# Fitting an antibody to a charged bacterial surface

How do you grip a surface crowded with charges? Acidic and basic side chains are comfortable in water, and a binder that buries them must offer something in return. That is the problem on our target, a bacterial cytoplasmic protein, or possibly one domain of it. The site spans strands, a helix and a loop, with only scattered hydrophobic footholds.

Here is the target: MVIGLCRLELLLHGNYSLKGKRQVVKSVVERARQRFNISIAEVEDQDLWQKAVLGICTVSNDRQRVNSILDQVLNFIENTNLAEVTDSQIEIMNV

And here is our starting antibody Fv: VH: QVKLVESGGGVVQPGRSLRLSCEASGFTSRSSRIHWVRQAPGKGLEWVAVIGGITKKTYYADSVKGRFTISRDNSKNTVFMQMDSLRAEDTAVYYCHRRDIDGNRYISYWGQGTLVTVSS VL: DIQMTQSPSTLSASVGDRVTITCRASQSIGNFPAWYQQKAGKAPKLLIYKASSLESGVPSRFSGSGSETDFTLTISSLQPDDVATYYCQQEFSSQWTFGQGTKVEIK

This is the structural model for those sequences.
Amino acid sequence: MVIGLCRLELLLHGNYSLKGKRQVVKSVVERARQRFNISIAEVEDQDLWQKAVLGICTVSNDRQRVNSILDQVLNFIENTNLAEVTDSQIEIMNV
Amino acid sequence: QVKLVESGGGVVQPGRSLRLSCEASGFTSRSSRIHWVRQAPGKGLEWVAVIGGITKKTYYADSVKGRFTISRDNSKNTVFMQMDSLRAEDTAVYYCHRRDIDGNRYISYWGQGTLVTVSS
Amino acid sequence: DIQMTQSPSTLSASVGDRVTITCRASQSIGNFPAWYQQKAGKAPKLLIYKASSLESGVPSRFSGSGSETDFTLTISSLQPDDVATYYCQQEFSSQWTFGQGTKVEIK
């Protein structure tokens, strides 16, 4: 069994409220969840107006499929242009 | 174990070019961002540039914008930095640096550095 | 450009002393400073990230605190192995910046 984890840090340029941040984060999360077989949520920095940290995970029996899904999710999120990706970290585990 | 090895440093005249390489060995994530950080002799650390893993998006310090170009070949686990129009103030040890996650903690990796000397 | 102003430039203390290094950002960076240790002739090491989180293997005498613009690195009991230059750094944006460094010496 193969698990893929991704920690993604976002910078939201020009955002000045938690409400505005939550709307952007909700949009990113919902759009990604609709397109990919993943679990995704904001996991850190919920109280910051311009920063968000997303946790992303997926499971498969194939390491290459897990890699491909995470690559596609990261490309999708970055191409939304809703936020700047300031860090991304992927870990793939055989369990 | 991840290991980073920089190469391509040397002595060059002002206005010339060098290409630095940072080669990773061991298991590494393709999505990890790779930074170049430099340190002039007797001086502090200065961030130079970063490249993203998947989208290969790049950012540069103002001091090198337009002169340095960072690129990445994931099939070779190698990041390159083309340094054009070199100036004396670019003289430094150049480190490549990345971070990975081990559980809920970061682990950082630095290469040993490669010396670039720009002098007449 | 986010500037990181570090103080002091040089600090001399005795073994066992509590050591405090400060760093101020030119704008709010939330919880996104990091702290690095560099010994002479060596590459830097990450000590602390996200203001207060220790990297694996860092002794518990190191701690970080602060938020927004004002951050502190503390060594609760200075040891000879802690002689080094320390740098704060912001990772709030993709364009990182480092402080000027603090050289810590033993009296």

Every structure and effect you will meet is a computational prediction about the interface, with nothing measured. Numbering is sequential along each chain. Antibody residues carry VH or VL, and unprefixed residues belong to the target. We compare each mutant with the current lead, initially the starting Fv.

## VH S32A/R33T and VL S93D/S94N

We begin with VH R33, which rests on D87, and VL S94, which hydrogen-bonds to E84. VL S93 grazes L11, E84 and T86, while VH S32 has no steady partner.

The mutant is computed to be strongly unfavorable, and no reliable pose emerges. Removing a positive charge and adding a negative one near target carboxylates may be responsible.

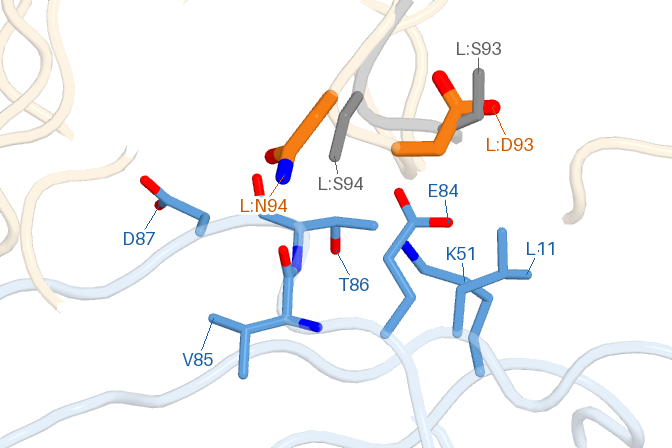
VL S93D/S94N overlaid on the earlier pose near L11, E84 and T86, with old side chains gray, new ones orange and target residues blue. Only one of the repeated predictions is pictured each time, with dashes for its possible hydrogen bonds; the text counts only contacts that most of the models share.

## VL S94Q

Now we change only VL S94, the CDR-L3 serine whose backbone and side chain both bond to E84.

Predicted binding is sharply reduced, and the pose becomes uncertain. Glutamine can hydrogen-bond too, so its extra length is the likelier problem.

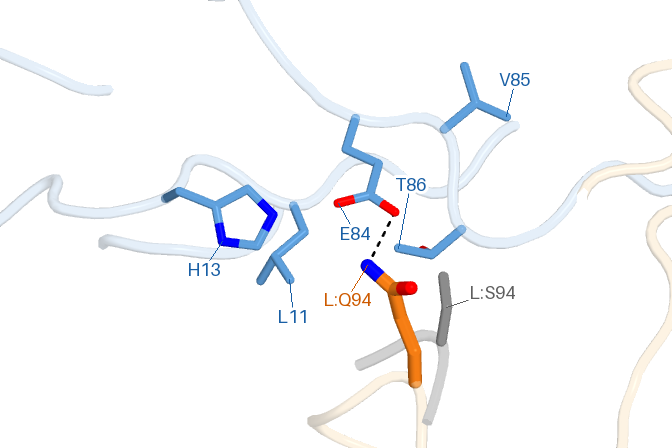
VL S94Q beside L11, E84 and T86.

## VH F27T/I54N and VL F92W/S94N

VL F92 lies against L11, Q50 and K51, its backbone bonded to K51. VH I54 touches D71, VL S94 engages E84, and VH F27 makes no lasting contact.

Together, these changes are expected to reduce affinity greatly. Without a trustworthy pose we cannot assign blame, although a larger amide at VL 94 is again present.

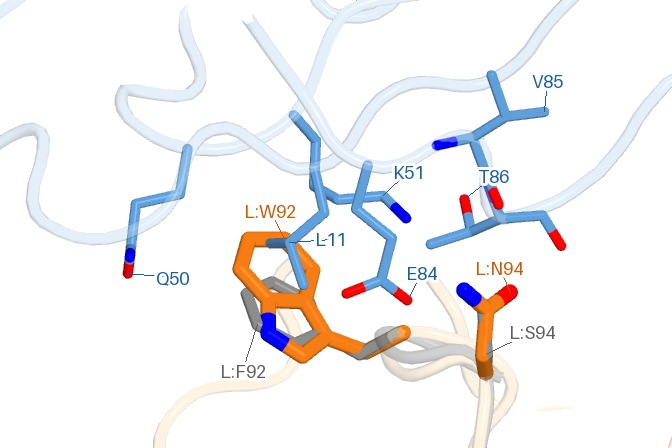
VL F92W/S94N superimposed on the earlier pose near L11, K51 and E84.

## VH I54L/Y59E/Y106W and VL S93D

Consider the tyrosines: VH Y106 hydrogen-bonds to R7, E9 and D87, and VH Y59 leans on E84. VH I54 meets D71, and VL S93 brushes L11, E84 and T86.

This combination is computed to be highly unfavorable, with no dependable pose. Plausibly, the new carboxylates repel E84, while tryptophan cannot replace the tyrosine hydroxyl.

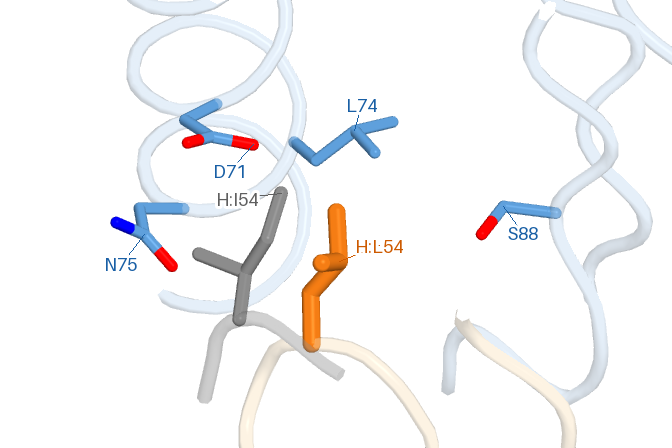
VH I54L near D71, L74 and N75.

## VH R30E/S31R and VL F32V

VH R30 forms a salt bridge with D71 and a hydrogen bond with N67. VH S31 skims I90, and VL F32 covers D45, L48 and K51.

Predicted binding is much reduced, and the antibody cannot be placed confidently. Reversing the charge facing D71 could do that, as could shrinking the ring to valine.

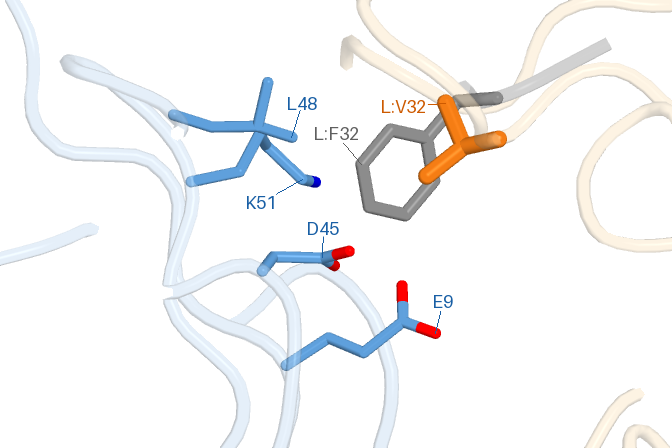
VL F32V overlaid on the earlier pose among D45, L48 and K51.

## VH S31M/R33H/R99N

Here VH R33 sits against D87, the backbone of VH R99 bonds to Q89, and VH S31 just reaches I90.

We get a mutant expected to reduce affinity severely, with its pose unresolved. Giving up both arginines may weaken attraction to this acidic face.

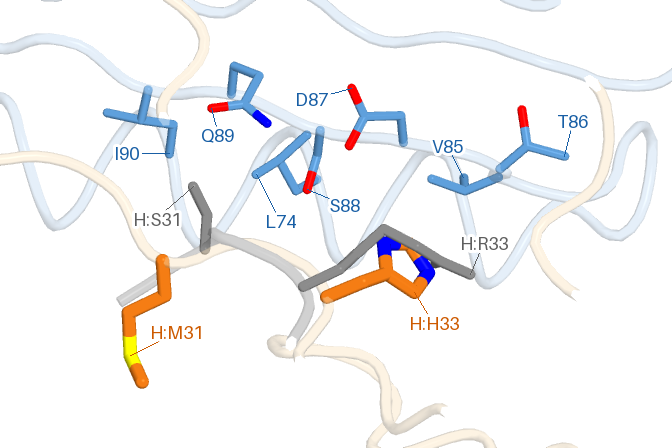
VH S31M/R33H laid onto the earlier pose along D87, S88 and I90.

## VL F32Y

In CDR-L1, VL F32 presses against D45, L48 and K51. This change adds a hydroxyl to its ring.

Predicted binding is greatly improved, and this becomes the current lead. The tyrosine hydrogen-bonds to D45 and contacts E9, D45 and K51. It probably works by keeping the aromatic surface while giving a nearby carboxylate a hydrogen-bond donor.

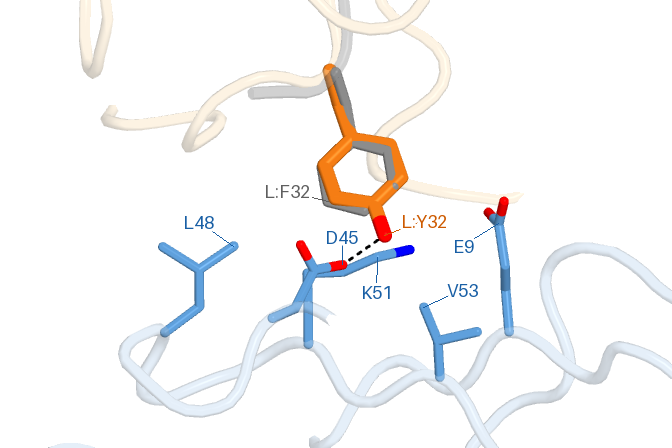
VL F32Y among E9, D45, L48 and K51.

## VH R30K/S31D/D100E and VL S93K

In the current lead, VH S31 hydrogen-bonds with S88 and the I90 backbone, and VH R30 holds N67 and D71. VH D100 lightly touches Q89, as VL S93 does L11, E84 and T86.

The set is computed to be very unfavorable and yields no convincing pose. One suspect is aspartate at VH 31, which cannot donate a hydrogen bond as serine can.

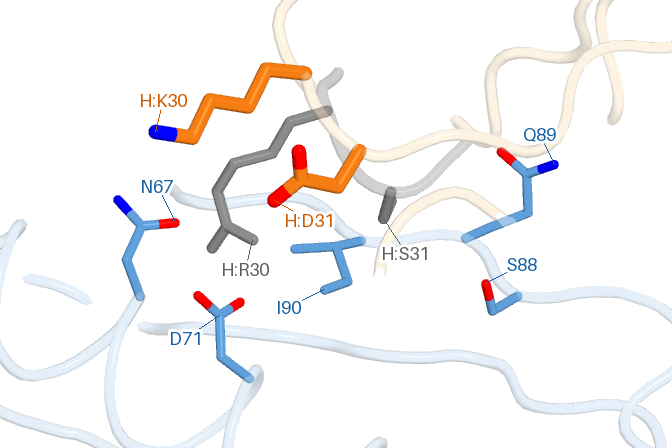
VH R30K/S31D overlaid on the earlier pose near D71, S88 and I90.

## VL G30M

VL G30 barely reaches L48, in the target loop. What happens with a long hydrophobic side chain here?

Predicted binding is essentially unchanged, so we keep the current lead. Methionine settles against L48 and W49, but the VH R99 backbone bond to Q89 disappears. The gain and loss may cancel.

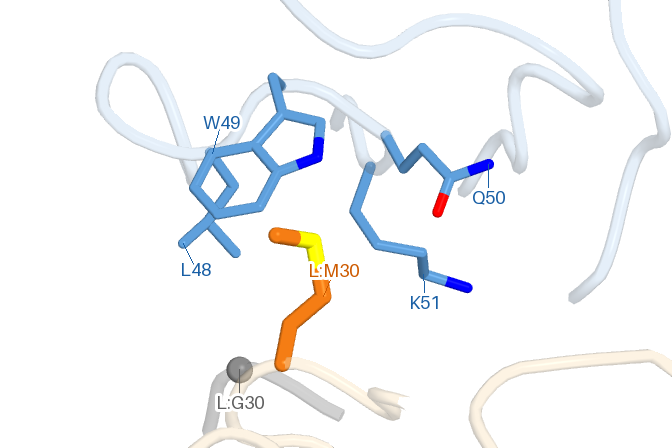
VL G30M beside L48 and W49.

## VH R99N/D100E and VL Y32L

VL Y32 bonds to D45 and also contacts E9 and K51. In CDR-H3, VH R99 makes its backbone bond to Q89, which VH D100 grazes.

A large reduction in affinity is expected, and no pose is credible. Leucine lacks both ring and hydroxyl, a likely cost, though the VH changes may contribute.

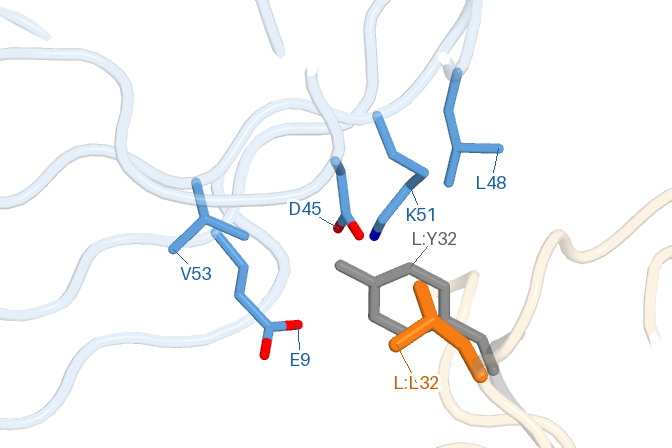
VL Y32L superimposed on the earlier pose near E9, D45 and K51.

## VH S31T/R33N/G53I/T55R

VH S31 engages S88 and I90. VH R33 now bonds to the V85 and T86 backbone and lies against T86 and D87. In CDR-H2, VH T55 touches N75 and E78, while VH G53 has no steady contact.

This mutant is expected to enhance affinity, and it takes over as the current lead. VH T31 and VH N33 pair backbone to backbone with I90 and S88, respectively, and the asparagine side chain also bonds to S88. VH I53 nestles against L74, S88, Q89 and I90, whereas VH R55 finds no stable partner.

Elsewhere, VH R99 trades its Q89 bond for salt bridges with E9 and D87, and VL Y32 reaches L48. VH I101 loses its packing on Q89, and VH Y106 its bond to R7. Strand pairing and hydrophobic filling probably outweigh the losses, but we cannot credit any single change.

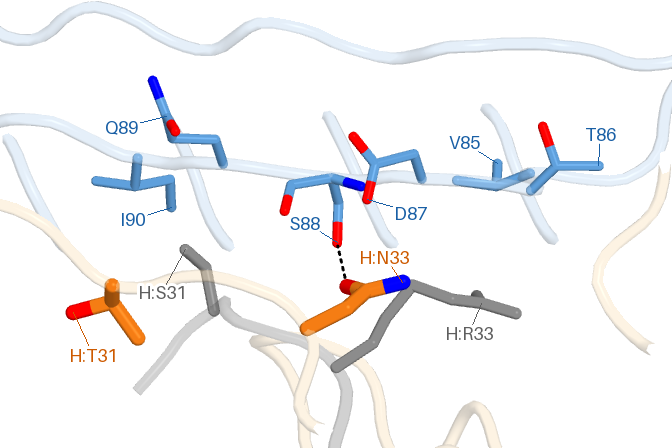
VH S31T/R33N alongside D87, S88 and I90.

## VH I53S/Y59D/Y106E

VH I53 occupies the patch around L74 and I90, VH Y59 rests on E84, and VH Y106 now only brushes E9.

Predicted binding is drastically reduced, leaving the pose in doubt. Serine would give up hydrophobic contact, and each new carboxylate would face another.

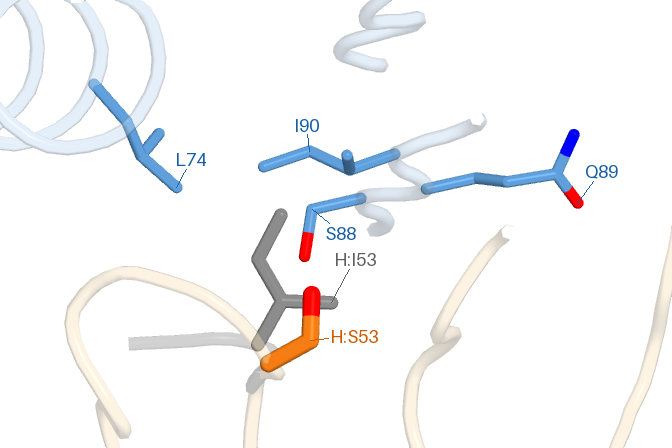
VH I53S laid onto the earlier pose near L74, S88 and I90.

## VL E91P/S93T/S94A

In CDR-L3, VL S94 still hydrogen-bonds to E84. VL E91 barely meets K51, and VL S93 skims L11, E84 and T86.

The combination is computed to be favorable, and we carry it forward. VL A94 sits against T86, VL P91 grazes E9, and VL T93 brushes L11 and T86. VH Y59 gains a hydrogen bond to E84, while VL F92 loses contact with Q50.

So the serine's bonds are dispensable in this setting, suggesting that small size matters more at VL 94. Removing a negative charge and stiffening the loop with proline may also help.

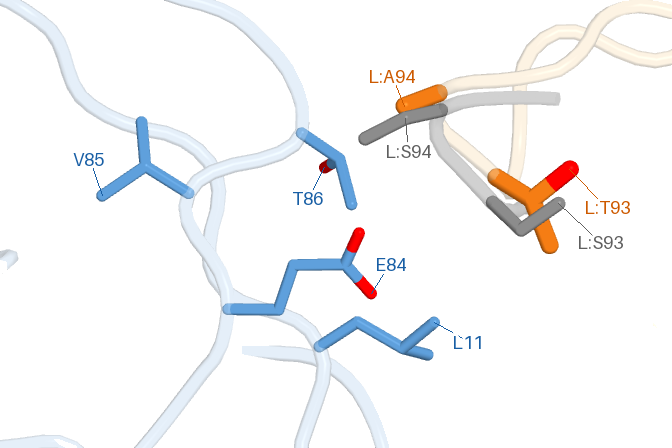
VL S93T/S94A near L11, E84 and T86.

## VH S29V/I101F and VL W96Y

In the current lead, VH S29 hydrogen-bonds to target E91 and pairs with the I92 backbone. VH I101 touches R7, its backbone bonded to Q89. VL W96 has no consistent contact.

These changes are expected to reduce affinity steeply, and no clear pose survives. Valine cannot make the serine's side-chain bond, and phenylalanine may displace CDR-H3.

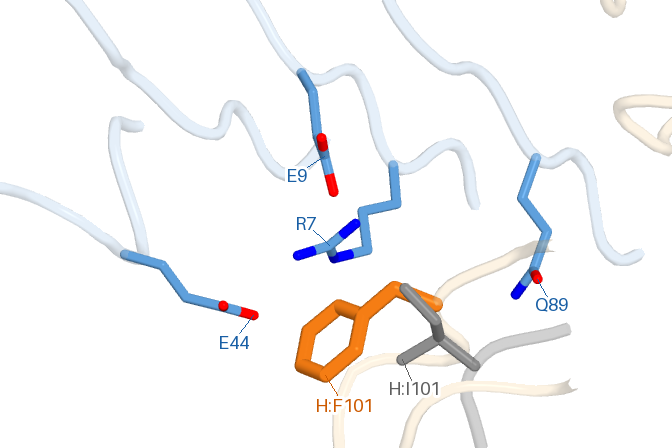
VH I101F overlaid on the earlier pose near R7 and Q89.

## VH R30S/I101F and VL P33V/W96Y

VH R30 now forms a salt bridge with target E91, and VH I101 meets R7 and Q89. Neither VL P33 nor VL W96 steadily touches the target.

Predicted binding is reduced. VH S30 touches E91 without a salt bridge, and VH F101 contacts R7 and Q89 without the backbone bond. VL V33 stays clear and VL Y96 grazes D87. VH Y106 regains R7, while VL Y32 loses E9.

The missing polar bonds likely explain the decline. A pose persists despite VH I101F and VL W96Y, casting suspicion on VH S29V in the previous mutant.

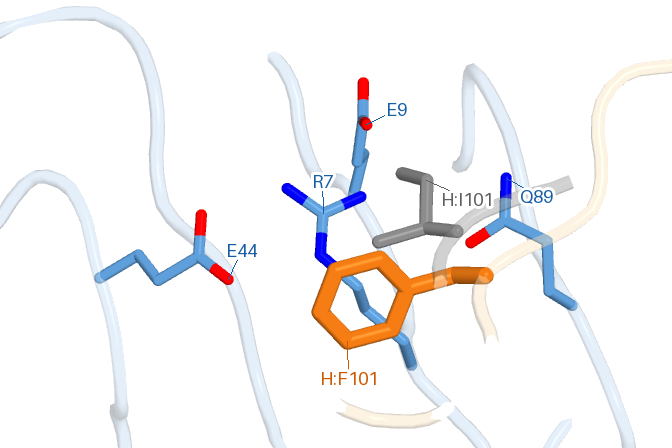
VH I101F beside R7, E9 and Q89.

## VH R99P/I101V and VL G30R/Y32F

VH R99 bridges E9 and D87, despite lying near the positive R7. VH I101 contacts R7 and Q89, VL G30 skims L48, and VL Y32 bonds to D45.

The mutant is computed to be markedly unfavorable, without a believable pose. Losing the arginine's salt bridges and the tyrosine's hydroxyl offers a plausible explanation.

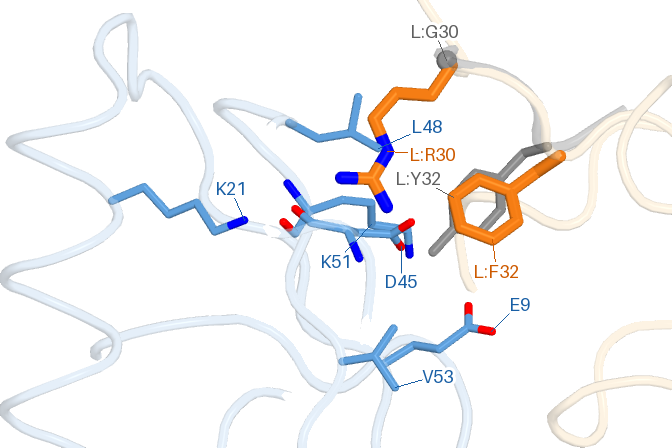
VL G30R/Y32F superimposed on the earlier pose near D45, L48 and K51.

## What this target asks of a binder

Our best design combines VH S31T/R33N/G53I/T55R with VL F32Y/E91P/S93T/S94A. Its interface is confidently modelled, and predicted binding is greatly improved over the start.

Here is its sequence: VH: QVKLVESGGGVVQPGRSLRLSCEASGFTSRTSNIHWVRQAPGKGLEWVAVIGIIRKKTYYADSVKGRFTISRDNSKNTVFMQMDSLRAEDTAVYYCHRRDIDGNRYISYWGQGTLVTVSS VL: DIQMTQSPSTLSASVGDRVTITCRASQSIGNYPAWYQQKAGKAPKLLIYKASSLESGVPSRFSGSGSETDFTLTISSLQPDDVATYYCQQPFTAQWTFGQGTKVEIK

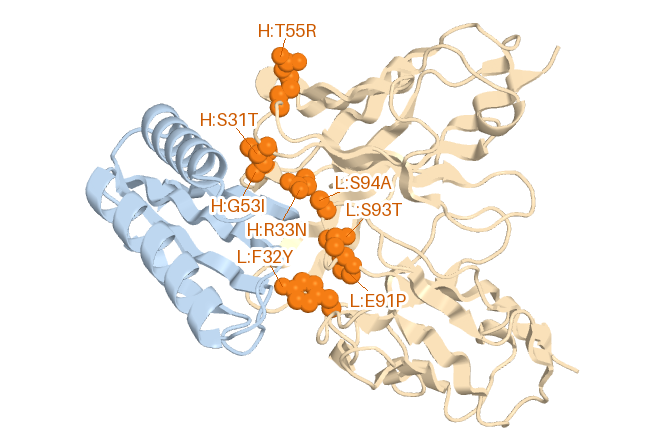
The final complex, with the target pale blue, the binder pale orange and side chains that differ from the start as orange spheres.

The predictions favor a CDR-H1 that pairs with the target strand from S88 to I92. Polar VH S29, VH T31 and VH N33 make those backbone bonds, beside a hydrophobic VH I53 on I90 and VH I54 on L74.

They also favor partners for the carboxylates: arginine at VH 30 for E91 and at VH 99 for E9 and D87, tyrosine at VH 59 for E84, and lysine at VL 50 for D45. The clearest preference is tyrosine at VL 32, offering a ring to L48 and K51 and a hydroxyl to D45. VL F92 covers L11 and K51, with a small residue at VL 94 against T86.

The predictions argue against larger amides at VL 94. More tentatively, since these changes come in groups, they disfavor adding acids opposite acids, stripping out aromatic contacts and sacrificing the VH 101 backbone bond to Q89.